# Editing a nanobody against a helix-turn-helix regulator

The target is a helix-turn-helix transcriptional regulator from Pseudomonadota, possibly one domain of the full protein.

Target sequence: MKKKSSTLFGRRLREARLRFGIPQDKLGVRIGLDEHTASARISRYETGENEPPFGTAVNLAEVLCLPAAYFYCEDDELAELVLAWPHLSPAVRKKIKALIPTGLVDQ

Starting nanobody (VHH): QVQLQESGGGLVQPGGSLRLSCAASGRSIRIDIASWFRQAPGKEREFVAVAGGYKDRTFYADSVQGRFTVSRDDAKNTVYLQMNSLKPEDTAVYYCAINELLAGGSFRRYWGQGTQVTVSS

The predicted pose of the binder on its target:
Amino acid sequence: MKKKSSTLFGRRLREARLRFGIPQDKLGVRIGLDEHTASARISRYETGENEPPFGTAVNLAEVLCLPAAYFYCEDDELAELVLAWPHLSPAVRKKIKALIPTGLVDQ
Amino acid sequence: QVQLQESGGGLVQPGGSLRLSCAASGRSIRIDIASWFRQAPGKEREFVAVAGGYKDRTFYADSVQGRFTVSRDDAKNTVYLQMNSLKPEDTAVYYCAINELLAGGSFRRYWGQGTQVTVSS
């Protein structure tokens, strides 16, 4: 059978699931999918065969301990920052935000 | 580059408790996924528990659900596994693991050296 093309969402979901260490069937059950179809439904999200509605994406993000924005970040470096952001202290976040208006390197 | 050192293993009677610690050095593991695995003699290393770094999300193997609790203290750069109601079947070398996110969404896993837990009468 010919493999379906990957989507950004599908690639992000698969890597996040593997990093967290939860199998597809258990992930699906934890977001409320029927246990008899959970694995297949998560698999289709990961291959890009189906697109989940945003509410489902939010639930997936909650289980996998990451911001839902991660699934939609095309730029790999920005995606890393998105994953890090919730873990940064308020003081560190403030320092980062202070750099944005003047933080670009002109050289 | 993170180094992981487990401690807290030992000999305990069935029904007893142990608390394992995994101290990380080299860098903060606050944003990493932390997990515990175990390997009994003659068996493959198996998943035990995982602690996400965000909102204290956890997931446990069915065999330990309700008896083991994984937690982390990011200020001490340390991950814990509280093991209650221990059974002889829990006898194994326990390993701490850290899943570091890499650019591109893949990850690298780092392992500790392991700590022996023996549950016997």
């Amino acid at each position: 059978m010919k493999k379906k093309s990957s989507t950004l969402f599908g690639r992000r979901l698969r890597e996040a699931r593997l990093r967290f260490g939860i199998p597809q069937d258990k992930l699906g059950v934890r977001i409320g999918l029927d246990e008899h179809t959970a694995s297949a439904r998560i698999s289709r999200y990961e291959t890009g065969e189906n697109e989940p509605p945003f509410g489902t994406a939010v639930n997936l993000a909650e289980v996998l301990c990451l911001p839902a924005a991660y699934f939609y970040c095309e730029d790999d470096e920005l995606a890393e920052l998105v994953l890090a952001w919730p873990h940064l202290s308020p003081a560190v976040r403030k320092k980062i935000k202070a750099l944005i208006p003047t933080g670009l390197v002109d050289q | 580059q993170v180094q992981l050192q487990e401690s807290g293993g030992g000999l305990v009677q069935p029904g007893g408790s142990l608390r394992l610690s995994c101290a990380a050095s080299g860098r903060s593991i606050r944003i990493d996924i932390a997990s515990w695995f175990r390997q009994a003699p003659g068996k493959e290393r198996e998943f035990v528990a995982v602690a996400g770094g965000y909102k204290d999300r956890t997931f446990y193997a069915d065999s330990v659900q309700g008896r083991f609790t994984v937690s982390r203290d990011d200020a001490k750069n340390t991950v814990y596994l509280q093991m209650n109601s221990l059974k002889p079947e829990d006898t194994a070398v326990y390993y701490c693991a850290i899943n570091e996110l890499l650019a591109g969404g893949s990850f690298r896993r780092y392992w500790g050296q392991g700590t022996q837990v023996t549950v016997s009468s």

The site is mostly helical. On the target, a charged stretch containing R12, E15 and R19 leads through F20 into the G21–P23 loop, followed by K26 and R30. The site also takes in E62, V63, the C65–P67 loop and helical residues from Y70 to H87, including acidic D76 and E80.

Numbering is sequential along each chain and follows no antibody scheme. All structures and outcomes here are computed, and none has been measured. Each variant is compared with the parent sequence, the best design so far. The starting nanobody has no reliably predicted position on the target.

## 1. I33Y and S106D

This variant carries I33Y in CDR1 and S106D in CDR3. Predicted verdict: an impaired binder. Neither parent nor variant docks convincingly, so contacts cannot explain the decline. Both edits are dropped.

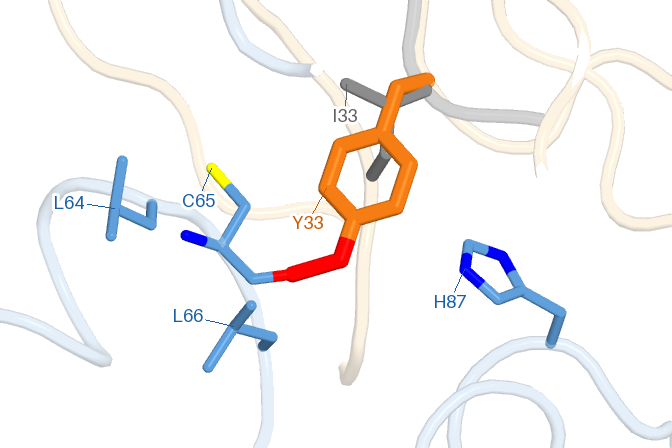
I33Y near target L64, C65, L66 and H87, with the old binder laid onto the new pose, the old side chain gray, the new one orange and target residues blue. The close-ups each come from a single predicted structure, whose polar contacts are dashed; the discussion ignores those that don't recur across predictions.

## 2. Y54L and G105Y

Y54L in CDR2 and G105Y in CDR3 together probably impair binding, according to the prediction. Placement remains uncertain, and the effect of removing one aromatic ring cannot be separated from that of adding another. The parent sequence stays.

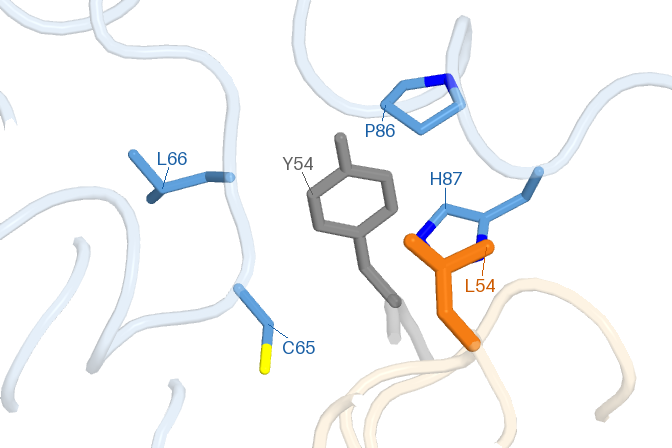
Y54L near target C65, L66, P86 and H87.

## 3. F59T

One edit is made to CDR2: F59T. The computed outcome for binding is a decline. A large aromatic side chain becomes small and polar, but without a dependable pose no lost contact can be identified. The binder keeps F59.

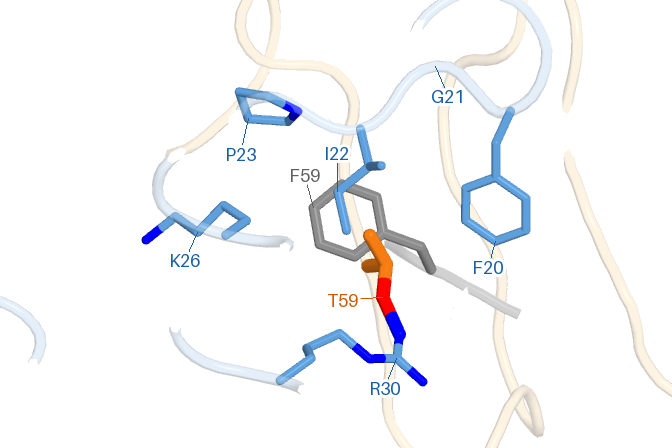
F59T near target F20–P23, K26 and R30.

## 4. V50T

V50T in CDR2 strengthens predicted binding to the target. The nanobody now has a well-defined pose, in which T50 rests against target F20 and hydrogen-bonds to its backbone. Threonine keeps the branched shape of valine while replacing a methyl with a hydroxyl, and the bond this allows plausibly anchors the complex. This variant becomes the parent sequence.

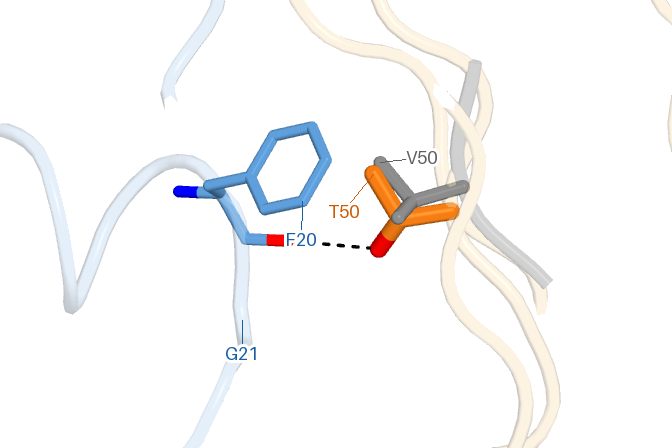
V50T near target F20 and G21.

## 5. I33P and N99L

This variant combines I33P in CDR1 with N99L in CDR3. Predicted verdict: a severely impaired binder. In the parent, I33 lies against target R19 and F20, while N99 only grazes R19. The variant loses its reliable pose. Proline may distort the CDR1 backbone, though neither edit is tested alone, and both are dropped.

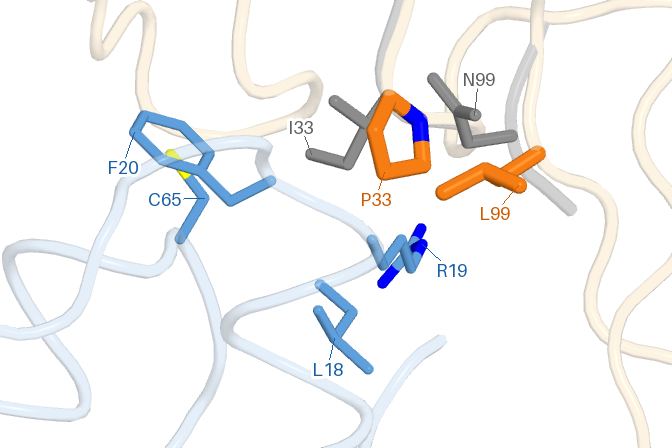
I33P and N99L, laid onto the parent's pose, near target L18, R19, F20 and C65.

## 6. F107T

F107T in CDR3 is expected to impair binding. F107 sits against target L18 and R19, whereas threonine just reaches R19. Binder N99 gains a hydrogen bond to the R19 backbone, but this apparently cannot replace the ring's broad nonpolar contact. F107 stays.

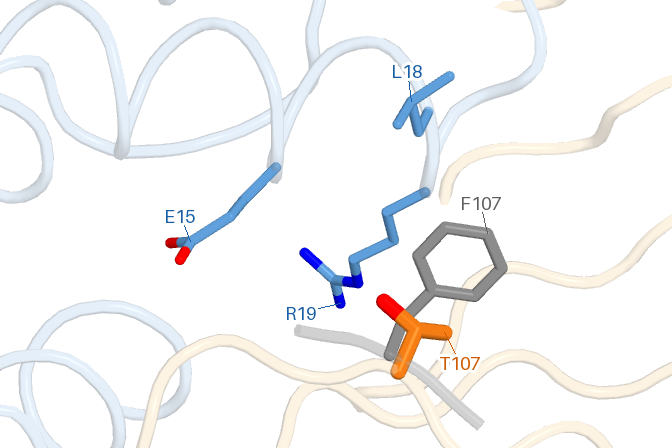
F107T near target E15, L18 and R19.

## 7. A103L

CDR3 receives the edit A103L, and the computed outcome is essentially no change. The backbone hydrogen bond from A103 to target E80 gives way to leucine contacts with D76 and E80, and binder N99 gains a bond to the target R19 backbone. Gains and losses may cancel. The edit is not kept.

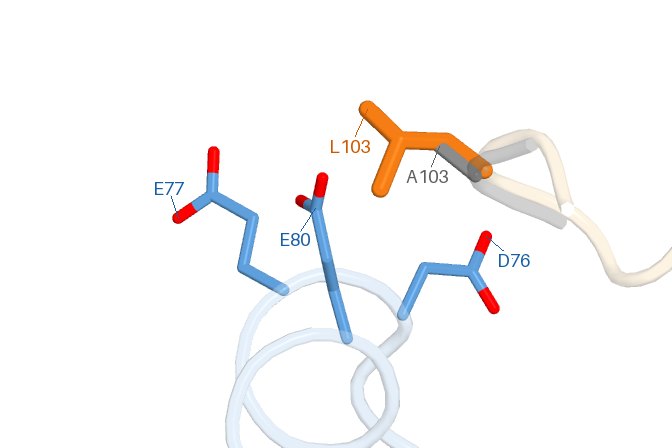
A103L near target D76, E77 and E80.

## 8. G105R

G105R in CDR3 weakens modelled binding. Glycine skims target R12, E15 and Y70, while arginine forms a salt bridge with D76. Binder N99 engages target R19 more closely, and the backbone bond to target E80 shifts from binder A103 to G104. However, binder I31 loses its backbone bond to R19, and binder R57 loses packing against target E62. Accommodating arginine may cost more than the salt bridge returns, and G105 stays.

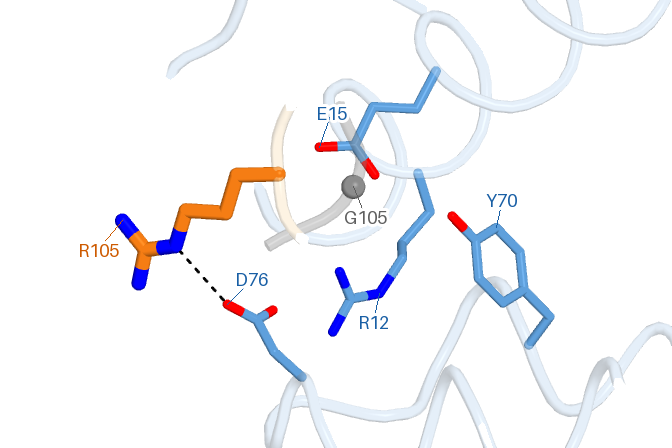
G105R near target R12, E15, Y70 and D76.

## 9. R57S and N99G

This variant pairs R57S in CDR2 with N99G in CDR3. Predicted verdict: a greatly improved binder. R57 contacts target F20, E62 and C65, with a salt bridge to E62 and a hydrogen bond to its backbone. The shorter S57 instead nestles against F20 and V63 and bonds to the V63 backbone. G99 uses its own backbone to hydrogen-bond to target R19, which N99 only brushes.

Elsewhere, binder I33 reaches target C65, F107 meets target E15, and R109 bonds to the target L18 backbone. Binder F59 loses contact with target R30, and A103 loses its bond to target E80. Smaller side chains may let the nanobody seat better, although the credit cannot be divided. Both edits enter the parent sequence.

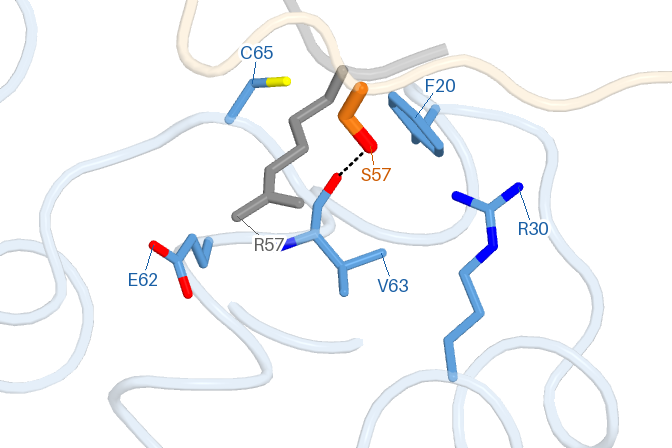
R57S near target F20, R30, E62, V63 and C65.

## 10. I33V

I33V in CDR1 is predicted to impair binding severely. I33 touches target R19, F20 and C65, and with valine the complex is no longer placed with confidence. Losing one carbon could loosen the packing in this parent, but the contacts do not account for so large an effect. The parent is unchanged.

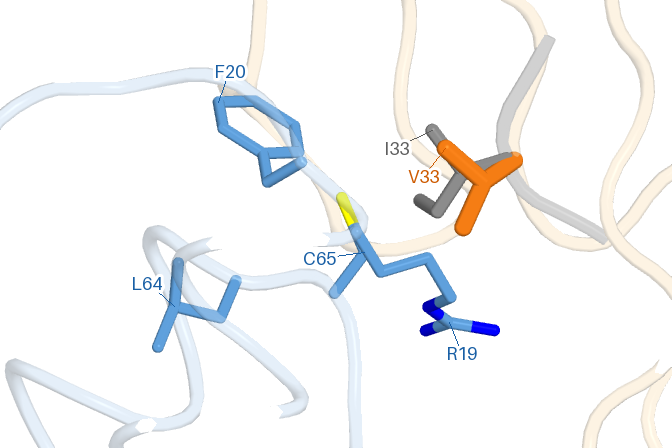
I33V, laid onto the parent's pose, near target R19, F20, L64 and C65.

## 11. F107R

The edit F107R is made in CDR3. The computed outcome is a steep decline. F107 covers target E15, L18 and R19, and the arginine variant has no trustworthy pose. Taken with F107T, this suggests that the patch prefers a large nonpolar surface, and a positive charge near R19 may add repulsion. The edit is dropped.

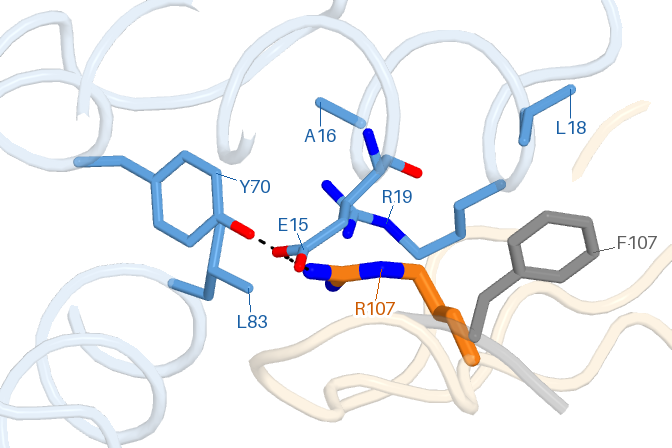
F107R near target E15, A16, L18, R19, Y70 and L83.

## 12. R30V and Y54F

Binder edits R30V in CDR1 and Y54F in CDR2 leave predicted binding about the same. Either residue at position 30 makes only glancing contact with target H87. F54 keeps the contacts of tyrosine with target C65, L66, P86 and H87, suggesting that the ring matters more than the hydroxyl. Neither edit is carried forward.

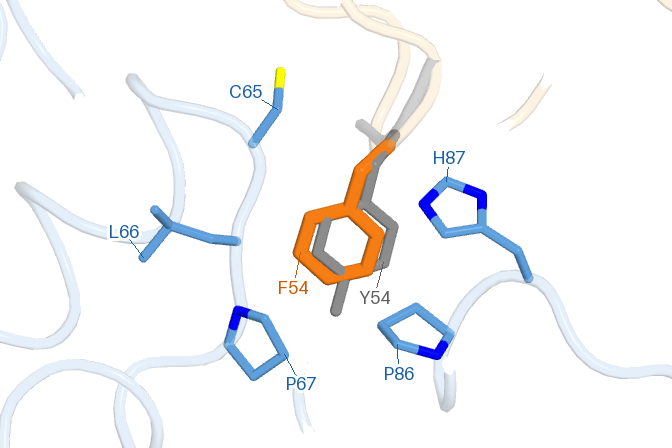
Y54F near target C65–P67, P86 and H87.

## 13. Y54F and G99N

This variant joins Y54F to the CDR3 reversion G99N. Predicted verdict: a severely impaired binder. F54 keeps the same partners, and N99 retains the backbone bond to target R19. The losses lie elsewhere: binder F59 leaves target G21, F107 leaves target E15, and R109 loses its bond to target L18. Since Y54F is tolerated in variant 12, G99N is the likelier cause, perhaps by shifting how the binder sits. The parent stays.

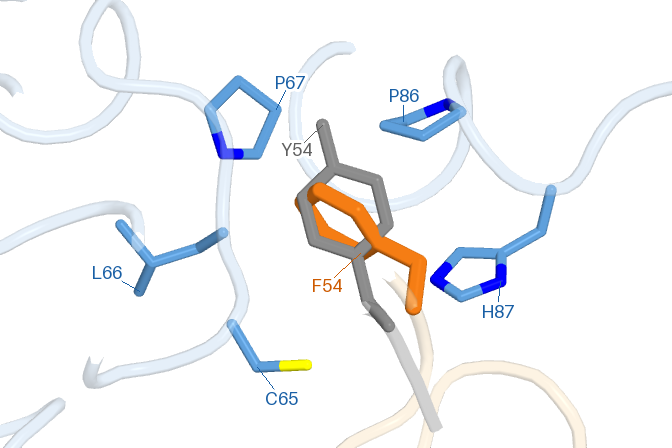
Y54F with target C65, L66, P67, P86 and H87.

## 14. S106G

S106G in CDR3 probably makes little difference to modelled binding. S106 scarcely meets target E15, whereas G106 forms a backbone hydrogen bond with it, and binder L101 also gains contact there. In apparent exchange, binder F107 loses contact with E15 and G99 loses its bond to target R19. The parent is unchanged.

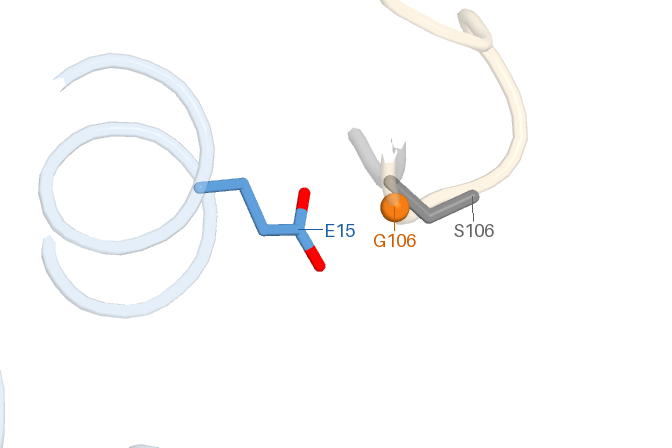
S106G near target E15.

## 15. I33V and S106G

Two edits are made together: I33V and S106G. The computed outcome is an improvement. V33 holds target R19 and F20 but gives up C65, while CDR3 shows the same gains and losses as in variant 14.

On this same parent, I33V alone is very damaging and S106G alone is neutral, so the benefit belongs to the pair. The adjusted CDR3 may permit a fit that suits valine, though the contacts do not establish why. This variant becomes the parent sequence.

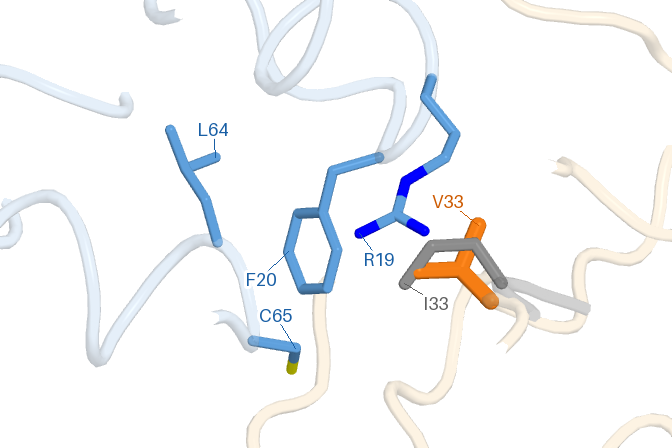
I33V near target R19, F20, L64 and C65.

## 16. G99Q

G99Q in CDR3 weakens predicted binding. G99 now touches target R19 only lightly, whereas glutamine presses against it and bonds to its backbone. Binder I31 also gains a backbone bond to R19. These added contacts do not explain the decline, but the asparagine variants likewise hint that this position benefits from glycine's small size or flexibility. G99 stays.

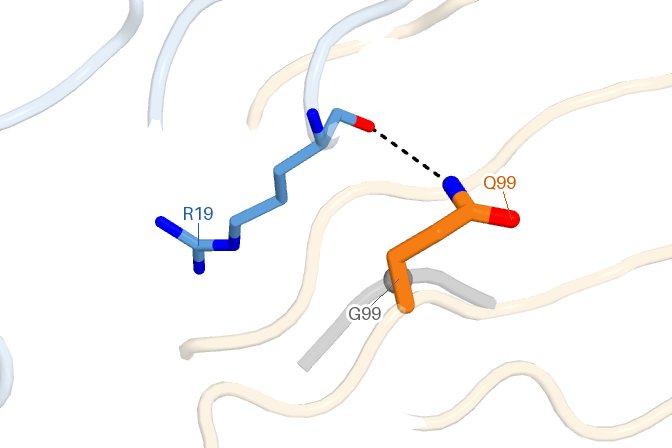
G99Q near target R19.

## 17. Y54V

This variant carries Y54V in CDR2. Predicted verdict: a severely impaired binder. Y54 lies across target C65, L66 and P86, and with valine the pose becomes uncertain. Phenylalanine preserves these contacts in earlier variants, so valine is plausibly too short to span the patch. The edit is dropped.

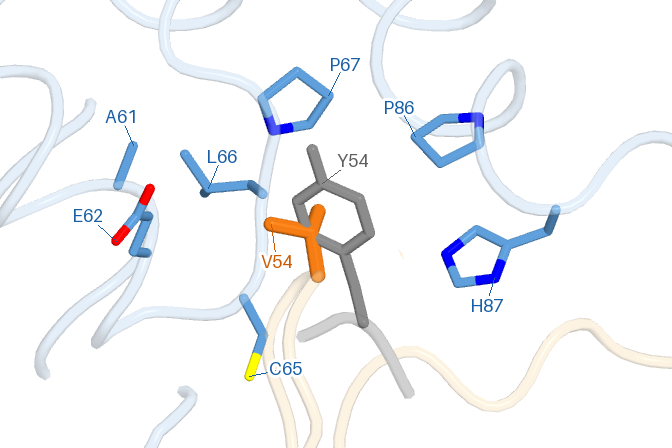
Y54V, laid onto the parent's pose, near target C65–P67, P86 and H87.

## The resulting design

The best design is variant 15, carrying I33V, V50T, R57S, N99G and S106G. Its predicted binding is far better than that of the starting nanobody, and its interface is modelled with confidence.

Final sequence: QVQLQESGGGLVQPGGSLRLSCAASGRSIRIDVASWFRQAPGKEREFVATAGGYKDSTFYADSVQGRFTVSRDDAKNTVYLQMNSLKPEDTAVYYCAIGELLAGGGFRRYWGQGTQVTVSS

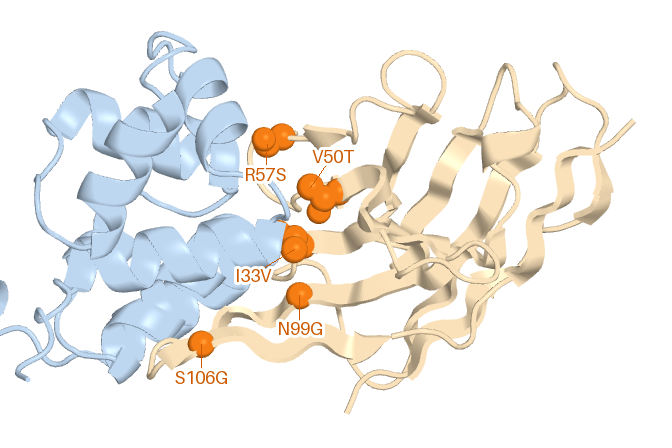
The final complex, with the target pale blue, the binder pale orange and side chains that differ from the start as orange spheres.

## What this target wants from a binder

The predictions favor an interface centered on target R19 and F20. Binder V33 contacts both, while the small hydroxyl residues T50 and S57 touch F20 and bond to the target backbone at F20 and V63, respectively.

Large side chains surround this center. Binder Y54 spans target C65, L66 and P86, F59 covers target F20–P23 and K26, and F107 lies on target L18 and R19. Aromatic rings appear preferred at all three positions. Glycine is favored at binder position 99, and at 106 when paired with V33. Binder L101 makes broad contact around target R19, Y70 and L83, D62 forms a salt bridge with target K26, and R109 bonds to the target L18 backbone, though no variant tests these three.

The predictions argue against shrinking the aromatic residues, placing arginine at 105 or 107, or putting an amide side chain at 99. An added salt bridge or hydrogen bond does not ensure a better design, and position 33 is sensitive enough that any edit there needs to be judged together with CDR3.